The target is a carbohydrate-binding domain-containing protein from Alistipes.

Target sequence: MKTIFIPLFALWMCSIRPAAAQESVTVSFSNPVLQESKFIQASTNLQGIYALETLVTGKIAGKRYRLDLVHVADGRENRRMSMNESVCASDTLEFFLASRPVGADSVCIALRSPIERICTLGITGTDRCILMETFPEQTPTTDKAIPVAAFCQGEPIEIPLPDGSVFRGLHYCSVRDGHLHPSKWHERFKLKDYLYFEIYFTDTPTTGK

Starting minibinder sequence: MKKLKVKLKYIQYDENGRQIAFPFEVVVKIEVADDDDIVDAAFEKADELIKELKKYFGIDDDDDDNSIIQLTIKELD

Computed backbone of the complex, before any changes:
């Protein structure tokens, strides 16, 4: 008598393996312009330049990453551009972002990580946009895409004053602090034309492939 | 009287470069006497606006060294 009982258990034991490790990461931000001379700070202000330094820390050494620039127009992803793709040399990944408006209908974006890439995109109302950090809906992990920055307008506000007059303006923190993925900003905040930056991690192939 | 459009952009950062005051932009129209300095009038209005906006958002004004103030002034017809 020859039984095949072992093949079923052997196939079950061999076929079950988690594909990717989920690792928590911390994303932090700073404005590098604040450490510069007052002349440089005034020059960036006069040109409408914003800058953001982003730091991602966690168990990421050896992981491959891709940093995408995403253009959302009228609530739809219009374009997605890979700005950089590389391997994390350590458990810390650092990149620098800067934006400069070009008239009222374009923005020049610079990214360094560590290679510098520069592109220009059409975005309406750039004189009302800022480059800001994004806050996640969930704790950032390496098995999911992580939004890290955005170039966008603010939410319209009206502030009544004691004298009965009303100040009107844009409040950018209501968008940032909303803790929503930037793909949802059109529906929630009525933002029509903006960019966001999104990082993806993948594990490098194992030697046991 | 001169009529001005004043646009104020205000951002305050902590020592690590994180934004601690809410970044905001406000646009107002003001009237200024013909013999008054329009720059001085616009800065006085900006200081008033920042103070009122901080009150509205419940923000203490403890640190001015890490703020960026952008003031744009346009004279209207």
């Amino acid at each position: 008598m020859k039984t095949i009982f072992i093949p079923l258990f052997a196939l079950w034991m061999c076929s079950i393996r988690p594909a990717a490790a989920q690792e928590s990461v911390t994303v932090s931000f700073s404005n590098p312009v604040l450490q510069e001379s007052k002349f440089i700070q005034a020059s960036t202000n006069l040109q409408g330049i914003y800058a953001l330094e982003t730091l991602v820390t966690g168990k990421i050494a050896g992981k491959r990453y891709r940093l995408d620039l995403v253009h959302v127009a009228d609530g739809r992803e219009n374009r997605r551009m890979s700005m950089n793709e590389s391997v994390c040399a350590s458990d810390t990944l650092e990149f620098f972002l800067a934006s400069r408006p070009v008239g009222a209908d374009s923005v020049c974006i610079a990214l360094r990580s560590p290679i510098e890439r520069i592109c220009t995109l059409g975005i309406t109302g750039t004189d009302r946009c800022i480059l800001m950090e994004t806050f996640p809906e969930q704790t950032p992990t390496t098995d999911k895409a992580i939004p890290v920055a955005a170039f966008c307008q603010g939410e319209p506000i009206e502030i009544p004053l004691p004298d009965g007059s009303v100040f009107r303006g844009l409040h950018y923190c209501s968008v940032r602090d909303g803790h929503l993925h930037p793909s949802k900003w059109h529906e929630r905040f009525k933002l029509k034309d903006y960019l966001y930056f999104e990082i993806y991690f993948t594990d490098t192939p194992t030697t046991g492939k | 009287m001169k009529k001005l459009k004043v646009k104020l952009k205000y951002i305050q950062y902590d020592e690590n470069g994180r934004q601690i005051a809410f970044p905001f932009e406000v646009v107002v129209k003001i009237e200024v006497a013909d013999d008054d300095d329009i720059v001085d009038a616009a800065f006085e209005k900006a200081d008033e606006l920042i103070k009122e906006l901080k009150k509205y958002f419940g923000i203490d004004d403890d640190d001015d060294d890490n703020s960026i103030i952008q003031l744009t002034i346009k004279e209207l017809d």

All structures here, and all gains, losses and neutral effects, are computed rather than measured.

If the binder undergoes I20A/P23A, its complex with the target is predicted to form more readily. The starting design has no reliable placement on the target. In the mutant, the backbone of loop residue Ala20 hydrogen-bonds to target Arg176, while Ala23, in the second strand, rests against target Tyr172 and pairs with its backbone. Proline lacks an amide hydrogen, so removing it plausibly permits strand pairing, although neither substitution is tested alone. This mutant becomes the template, the best design so far, on which new substitutions are made.

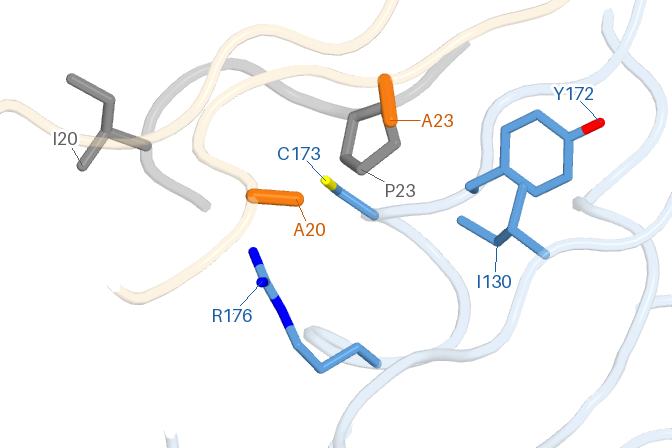
P23A and I20A near target Tyr172 and Arg176, with old side chains gray, new ones orange and target residues blue. Dashes in these pictures mark polar contacts in a single prediction; some don't hold up in repeat predictions, and the text doesn't count them.

R18E/Q19L/L49F, compared with the template, produces about equivalent predicted binding. In the binder's loop, Glu18 leans on target Phe29, which Arg18 only grazes. Leu19 trades glutamine's packing against target Glu133 and Phe135 for Met132 and Cys173, adding backbone hydrogen bonds to Glu133 and Arg176. In the binder's helix, Phe49 meets target Phe167 as leucine does. The rearrangement brings no clear benefit, and the template stays.

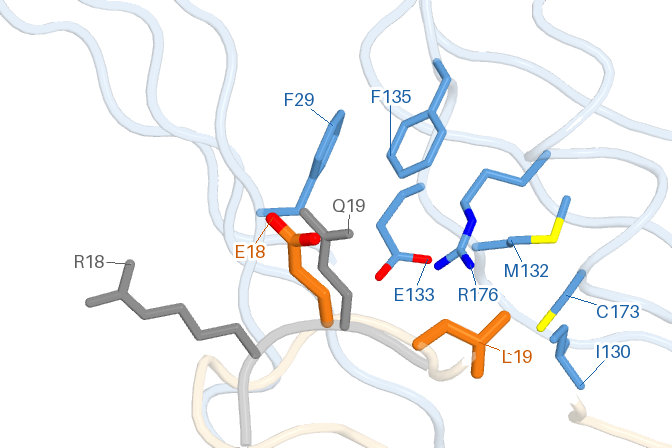
Q19L and R18E with target Phe29, Met132, Glu133, Phe135, Cys173 and Arg176.

Q19Y likely favors complex formation. Binder Gln19 lies against target Glu133 and Phe135, whereas Tyr19 keeps steady contact only with Glu133. An aromatic ring offers a broader, more rigid surface than glutamine, but the contacts themselves do not explain the gain. Tyr19 joins the template.

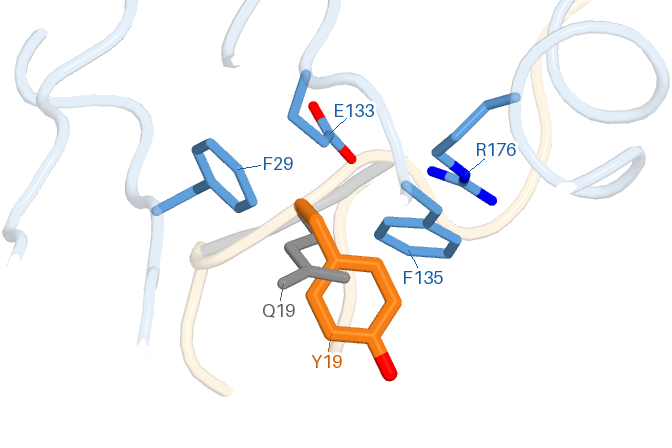
Q19Y with target Phe29, Glu133, Phe135 and Arg176.

With Y13R/E25P, the complex is expected to form less readily. In the binder's first strand, Arg13 still touches target Leu34 but loses tyrosine's hydrogen bond and packing with Asn31. Binder Pro25 gives up glutamate's salt bridge to target Arg128, its contact with Tyr172 and its backbone pairing with Leu170, as suits a residue with no amide hydrogen. The binder also shifts on the target. Either substitution could be responsible, and neither is kept.

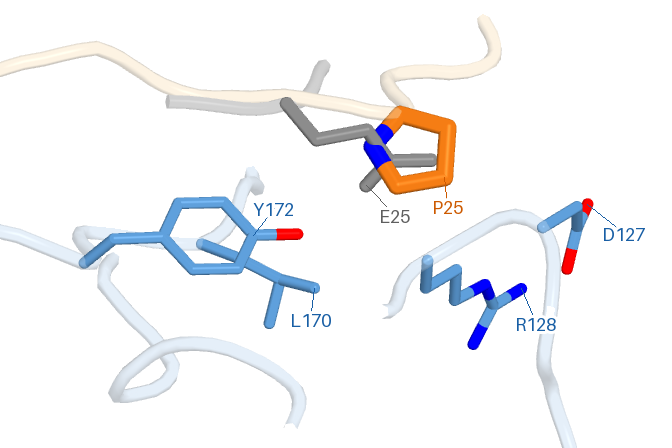
E25P with target Asp127, Arg128, Leu170 and Tyr172.

V26A gives modelled binding much like the template's. This second-strand position touches target Phe167 as either valine or alanine, suggesting that valine's extra methyl groups add little here. The template is unchanged.

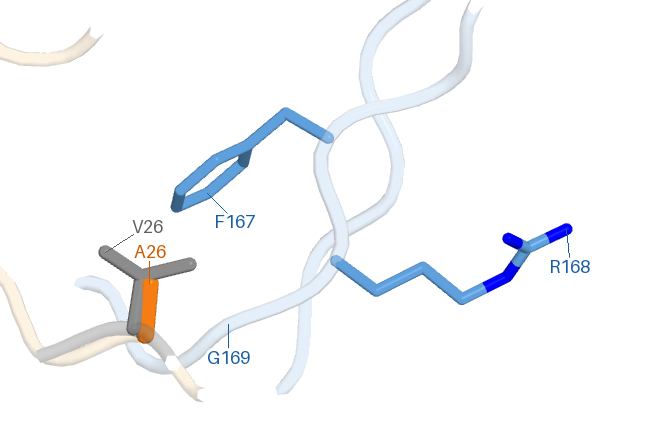
V26A with target Phe167, Arg168 and Gly169.

L49R/Y56R likely disfavors complex formation. Both positions lie in the binder's helix. Arg49 presses against target Leu161 and Phe167 more than leucine does in this template, but Arg56 only brushes target Ile159, on which Tyr56 rests. Binder Phe57 also loses target Ile157. Charged groups are costly to remove from water, so arginine may suit this nonpolar surface poorly. The pair is discarded.

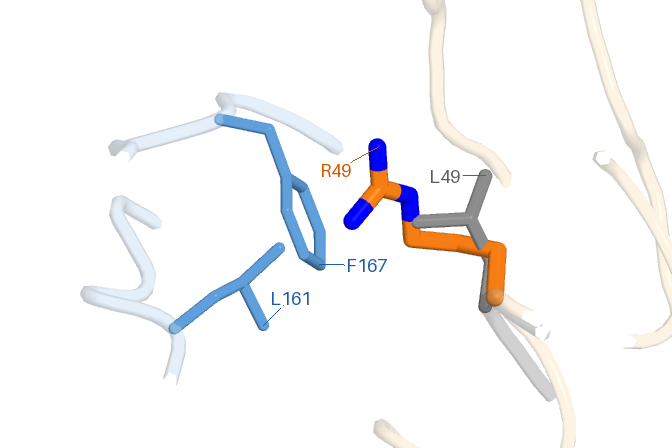
L49R with target Leu161 and Phe167.

If the binder takes on Y13I/A20E/I68V, the complex is predicted to form less readily. Ile13 loses tyrosine's hold on target Asn31 and Leu34. The backbone of binder Ala20 bonds to both Glu133 and Arg176 of the target in this template, and Glu20 keeps only Arg176. Val68, in the binder's third strand, loses marginal contacts with target Asn31 and Asn45, and the binder shifts. Losing Tyr13 is a plausible cause, though it is not isolated. The template stays.

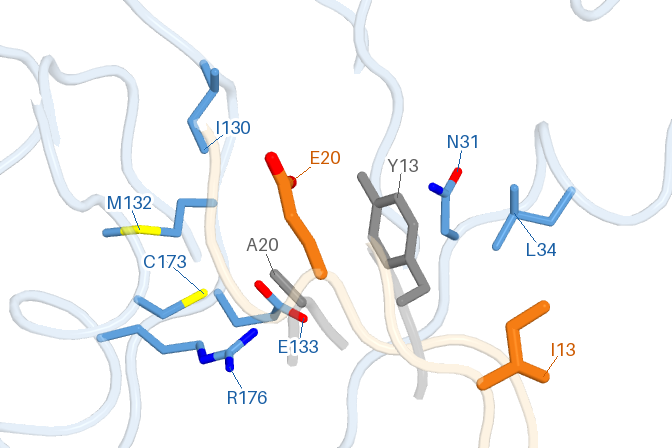
A20E and Y13I with target Asn31, Leu34, Glu133 and Arg176.

E25A/V27T, set against the template, produces tighter predicted binding. Binder Ala25 gives up the salt bridge to target Arg128 but preserves backbone pairing with Leu170 and packing against Leu170 and Tyr172. Further along the strand, Val27 skims target Arg168, and Thr27 has no lasting contact. No new contact accounts for the gain, but the salt bridge appears dispensable. Both substitutions enter the template.

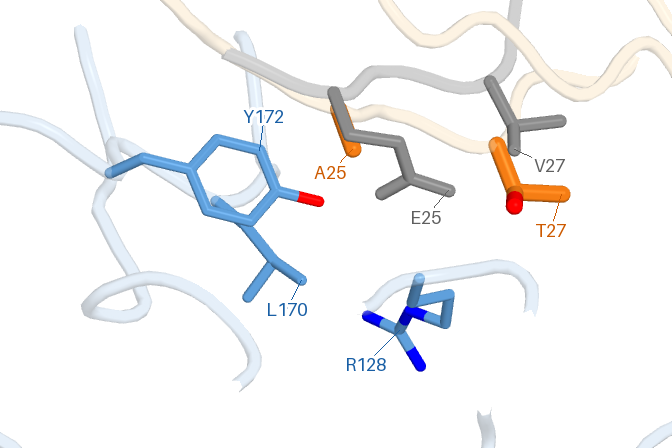
E25A and V27T with target Arg128, Leu170 and Tyr172.

F24V/V26G/V28I likely promotes complex formation. In the template's second strand, Phe24 and Val26 both lie against target Phe167. Now Val24 meets target His171, Gly26 hardly reaches the target, and Ile28 takes up Phe167, a contact Val28 lacks. Binder Lys9, Phe22 and Leu49 also gain packing against target Ile130, His171 and Leu161, respectively. Redistributing bulk along the strand may let the surfaces settle together. All three substitutions are carried forward and share the credit.

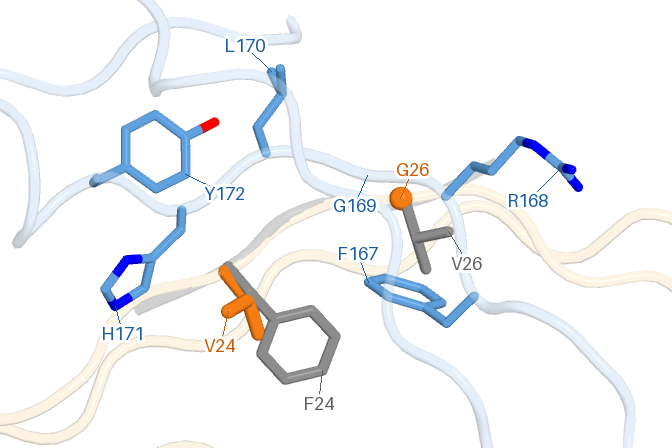
V26G and F24V with the target stretch from Phe167 to Tyr172.

After E31K/D63P, the complex is expected to form about as readily as before. Binder position 31, in the second strand, and position 63, in a loop, make no persistent target contact with either old or new residues. That probably explains why a charge reversal and a proline matter so little. Neither is kept.

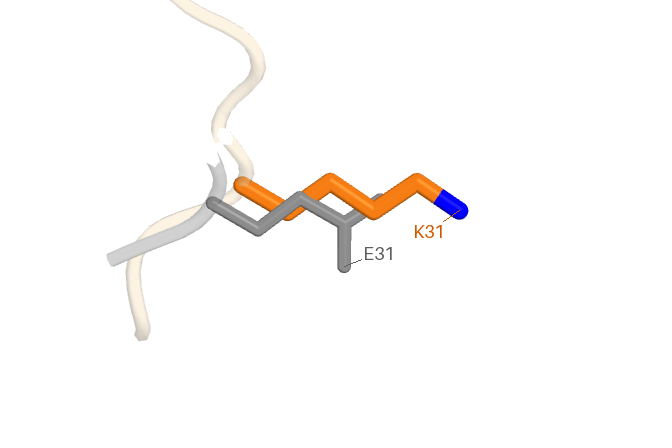
E31K, with no target residue near enough to be drawn.

L49T/I59V/N66P yields computed binding roughly equal to the template's. Binder Thr49 retains target Phe167 but no longer reaches Leu161. Among the binder's loop residues, position 59 stays clear of the target, and Pro66 touches target Leu34 as asparagine does. A new salt bridge from binder Lys45 to target Asp163 may offset lost packing, including that of binder Phe57 on target Ile159. The template stands.

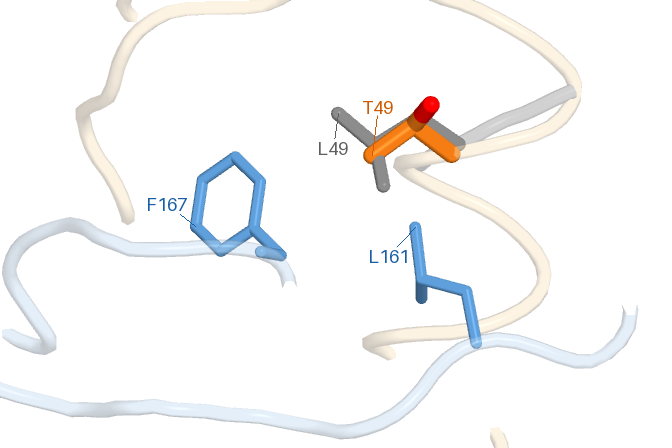
L49T with target Leu161 and Phe167.

Y19I/V24F/A25D likely hinders complex formation. Binder Tyr19 by now lies against target Phe29, Glu133 and Phe135, whereas Ile19 offers only a backbone hydrogen bond to Arg176. Binder Phe24 turns from target His171 back to Phe167. Asp25 restores the salt bridge to target Arg128, yet binder Ile11 and Tyr13 lose target Ile130 and Asn31, respectively. The charge pair apparently cannot make up for these losses, and the mutant is dropped.

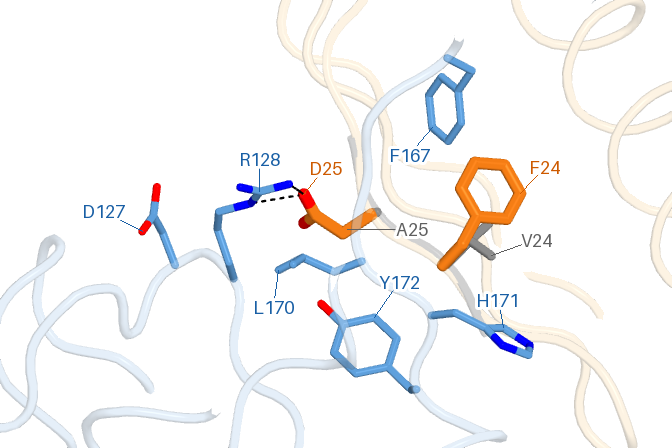
A25D and V24F with target Arg128, Phe167, Leu170, His171 and Tyr172.

If the binder undergoes F22W/A23F/A25Y, the complex is predicted to form less readily. Each enlarged second-strand residue gains something on the target: Trp22 hydrogen-bonds to His171 and touches Cys173, Phe23 reaches Tyr50 and Ile130, and Tyr25 reaches Arg128. However, binder Lys9 and Ile11 both lose target Ile130, and Lys9 loses its bond to the backbone of target Cys129. The rings may win their contacts by displacing the first strand. The template is retained.

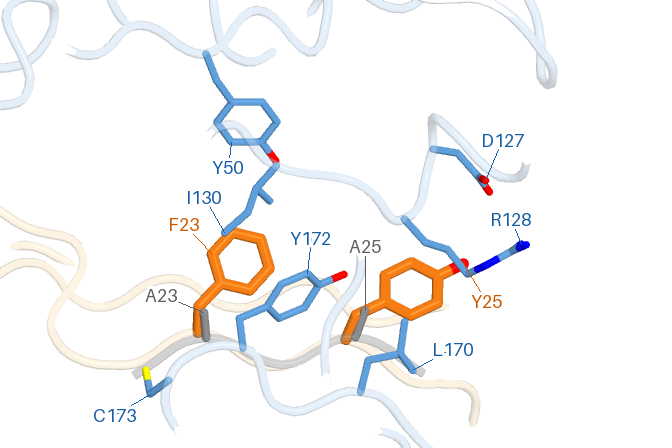
A23F and A25Y with target Tyr50, Arg128, Ile130, Leu170 and Tyr172.

L49T alone, compared with the template, gives about the same predicted binding. Threonine again keeps target Phe167 and loses Leu161, and the salt bridge between binder Lys45 and target Asp163 reappears. Leucine's full nonpolar bulk thus seems unnecessary, but the template keeps Leu49.

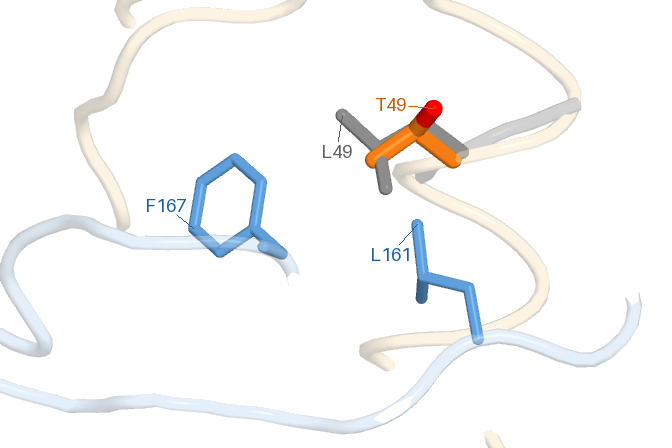
L49T beside target Leu161 and Phe167.

Y19N/A25I/L49Q likely works against complex formation. Binder Asn19 keeps target Glu133 but loses the rings of Phe29 and Phe135, and Gln49 keeps target Leu161 but loses Phe167. Ile25 preserves backbone pairing and adds contact with target Arg128, while binder Lys9 loses its hold on target Asp127, Cys129 and Ile130. A larger residue at position 25 again accompanies first-strand losses, though the other substitutions may contribute. None is adopted.

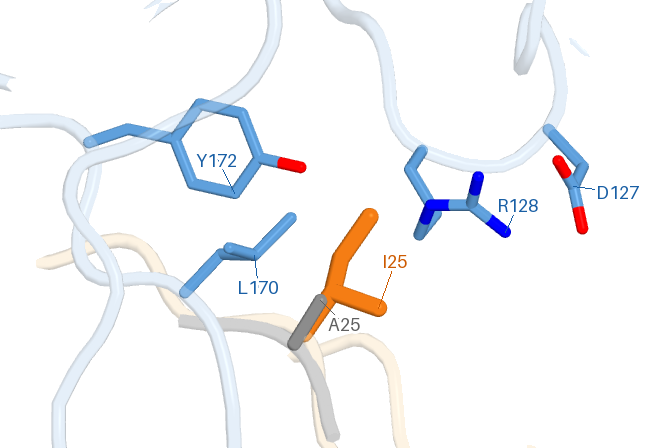
A25I with target Asp127, Arg128, Leu170 and Tyr172.

With Y13L/G26V, the complex is expected to form less readily. Binder Leu13 still touches target Asn31 and Leu34 but has no hydroxyl, and the hydrogen bond to Asn31 disappears. Val26 regains target Phe167 and Gly169, while binder Ile28 loses Phe167 and Leu49 loses target Leu161. The missing bond or renewed crowding could be responsible, though valine and alanine were interchangeable at position 26 in an earlier template. The mutant is set aside.

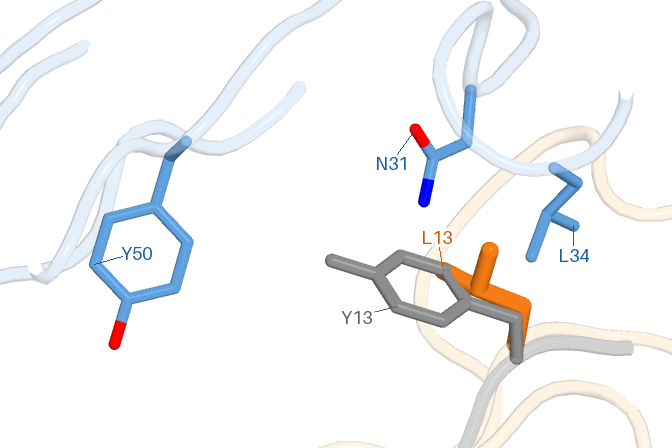
Y13L with target Asn31, Leu34 and Tyr50.

The best design overall carries Q19Y/I20A/P23A/F24V/E25A/V26G/V27T/V28I. Its predicted binding is far better than the starting design's, and its interface is modelled with confidence.

Final sequence: MKKLKVKLKYIQYDENGRYAAFAVAGTIKIEVADDDDIVDAAFEKADELIKELKKYFGIDDDDDDNSIIQLTIKELD

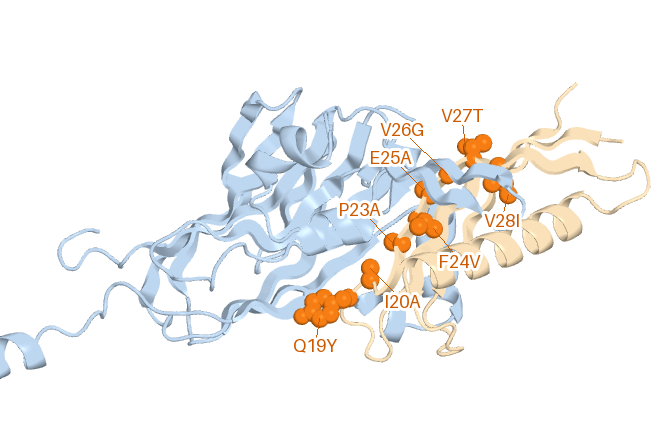
The whole final complex, with the target pale blue, the binder pale orange and side chains that differ from the start as orange spheres.

For this target, the predictions favor a binder strand whose backbone pairs with target Tyr172 and Leu170 through positions 23 and 25. Alanine suits both, alongside Val24 against target His171, a small residue at 26 and Ile28 against target Phe167. In the binder's loop, they favor Tyr19, the only substitution that helps when tested alone, facing target Phe29, Glu133 and Phe135, with the Ala20 backbone bonded to target Glu133 and Arg176.

On the binder's first strand, the favored design keeps Lys9 bonded to the target backbone, Ile11 against target Tyr50 and Ile130, and Tyr13 supplying both a ring and a hydrogen bond at target Asn31. Its helix covers target Ile157, Ile159 and Phe167 with the largely nonpolar Leu53, Tyr56 and Phe57, while position 49 tolerates leucine, phenylalanine or threonine.

The features to avoid are inferred from combined substitutions, so each is less certain. The predictions lean against proline or bulky side chains at binder positions 23 and 25, replacing Tyr13 or Tyr19, putting arginines on the helix's nonpolar face, and adding contacts at the expense of the first strand's hold on the target.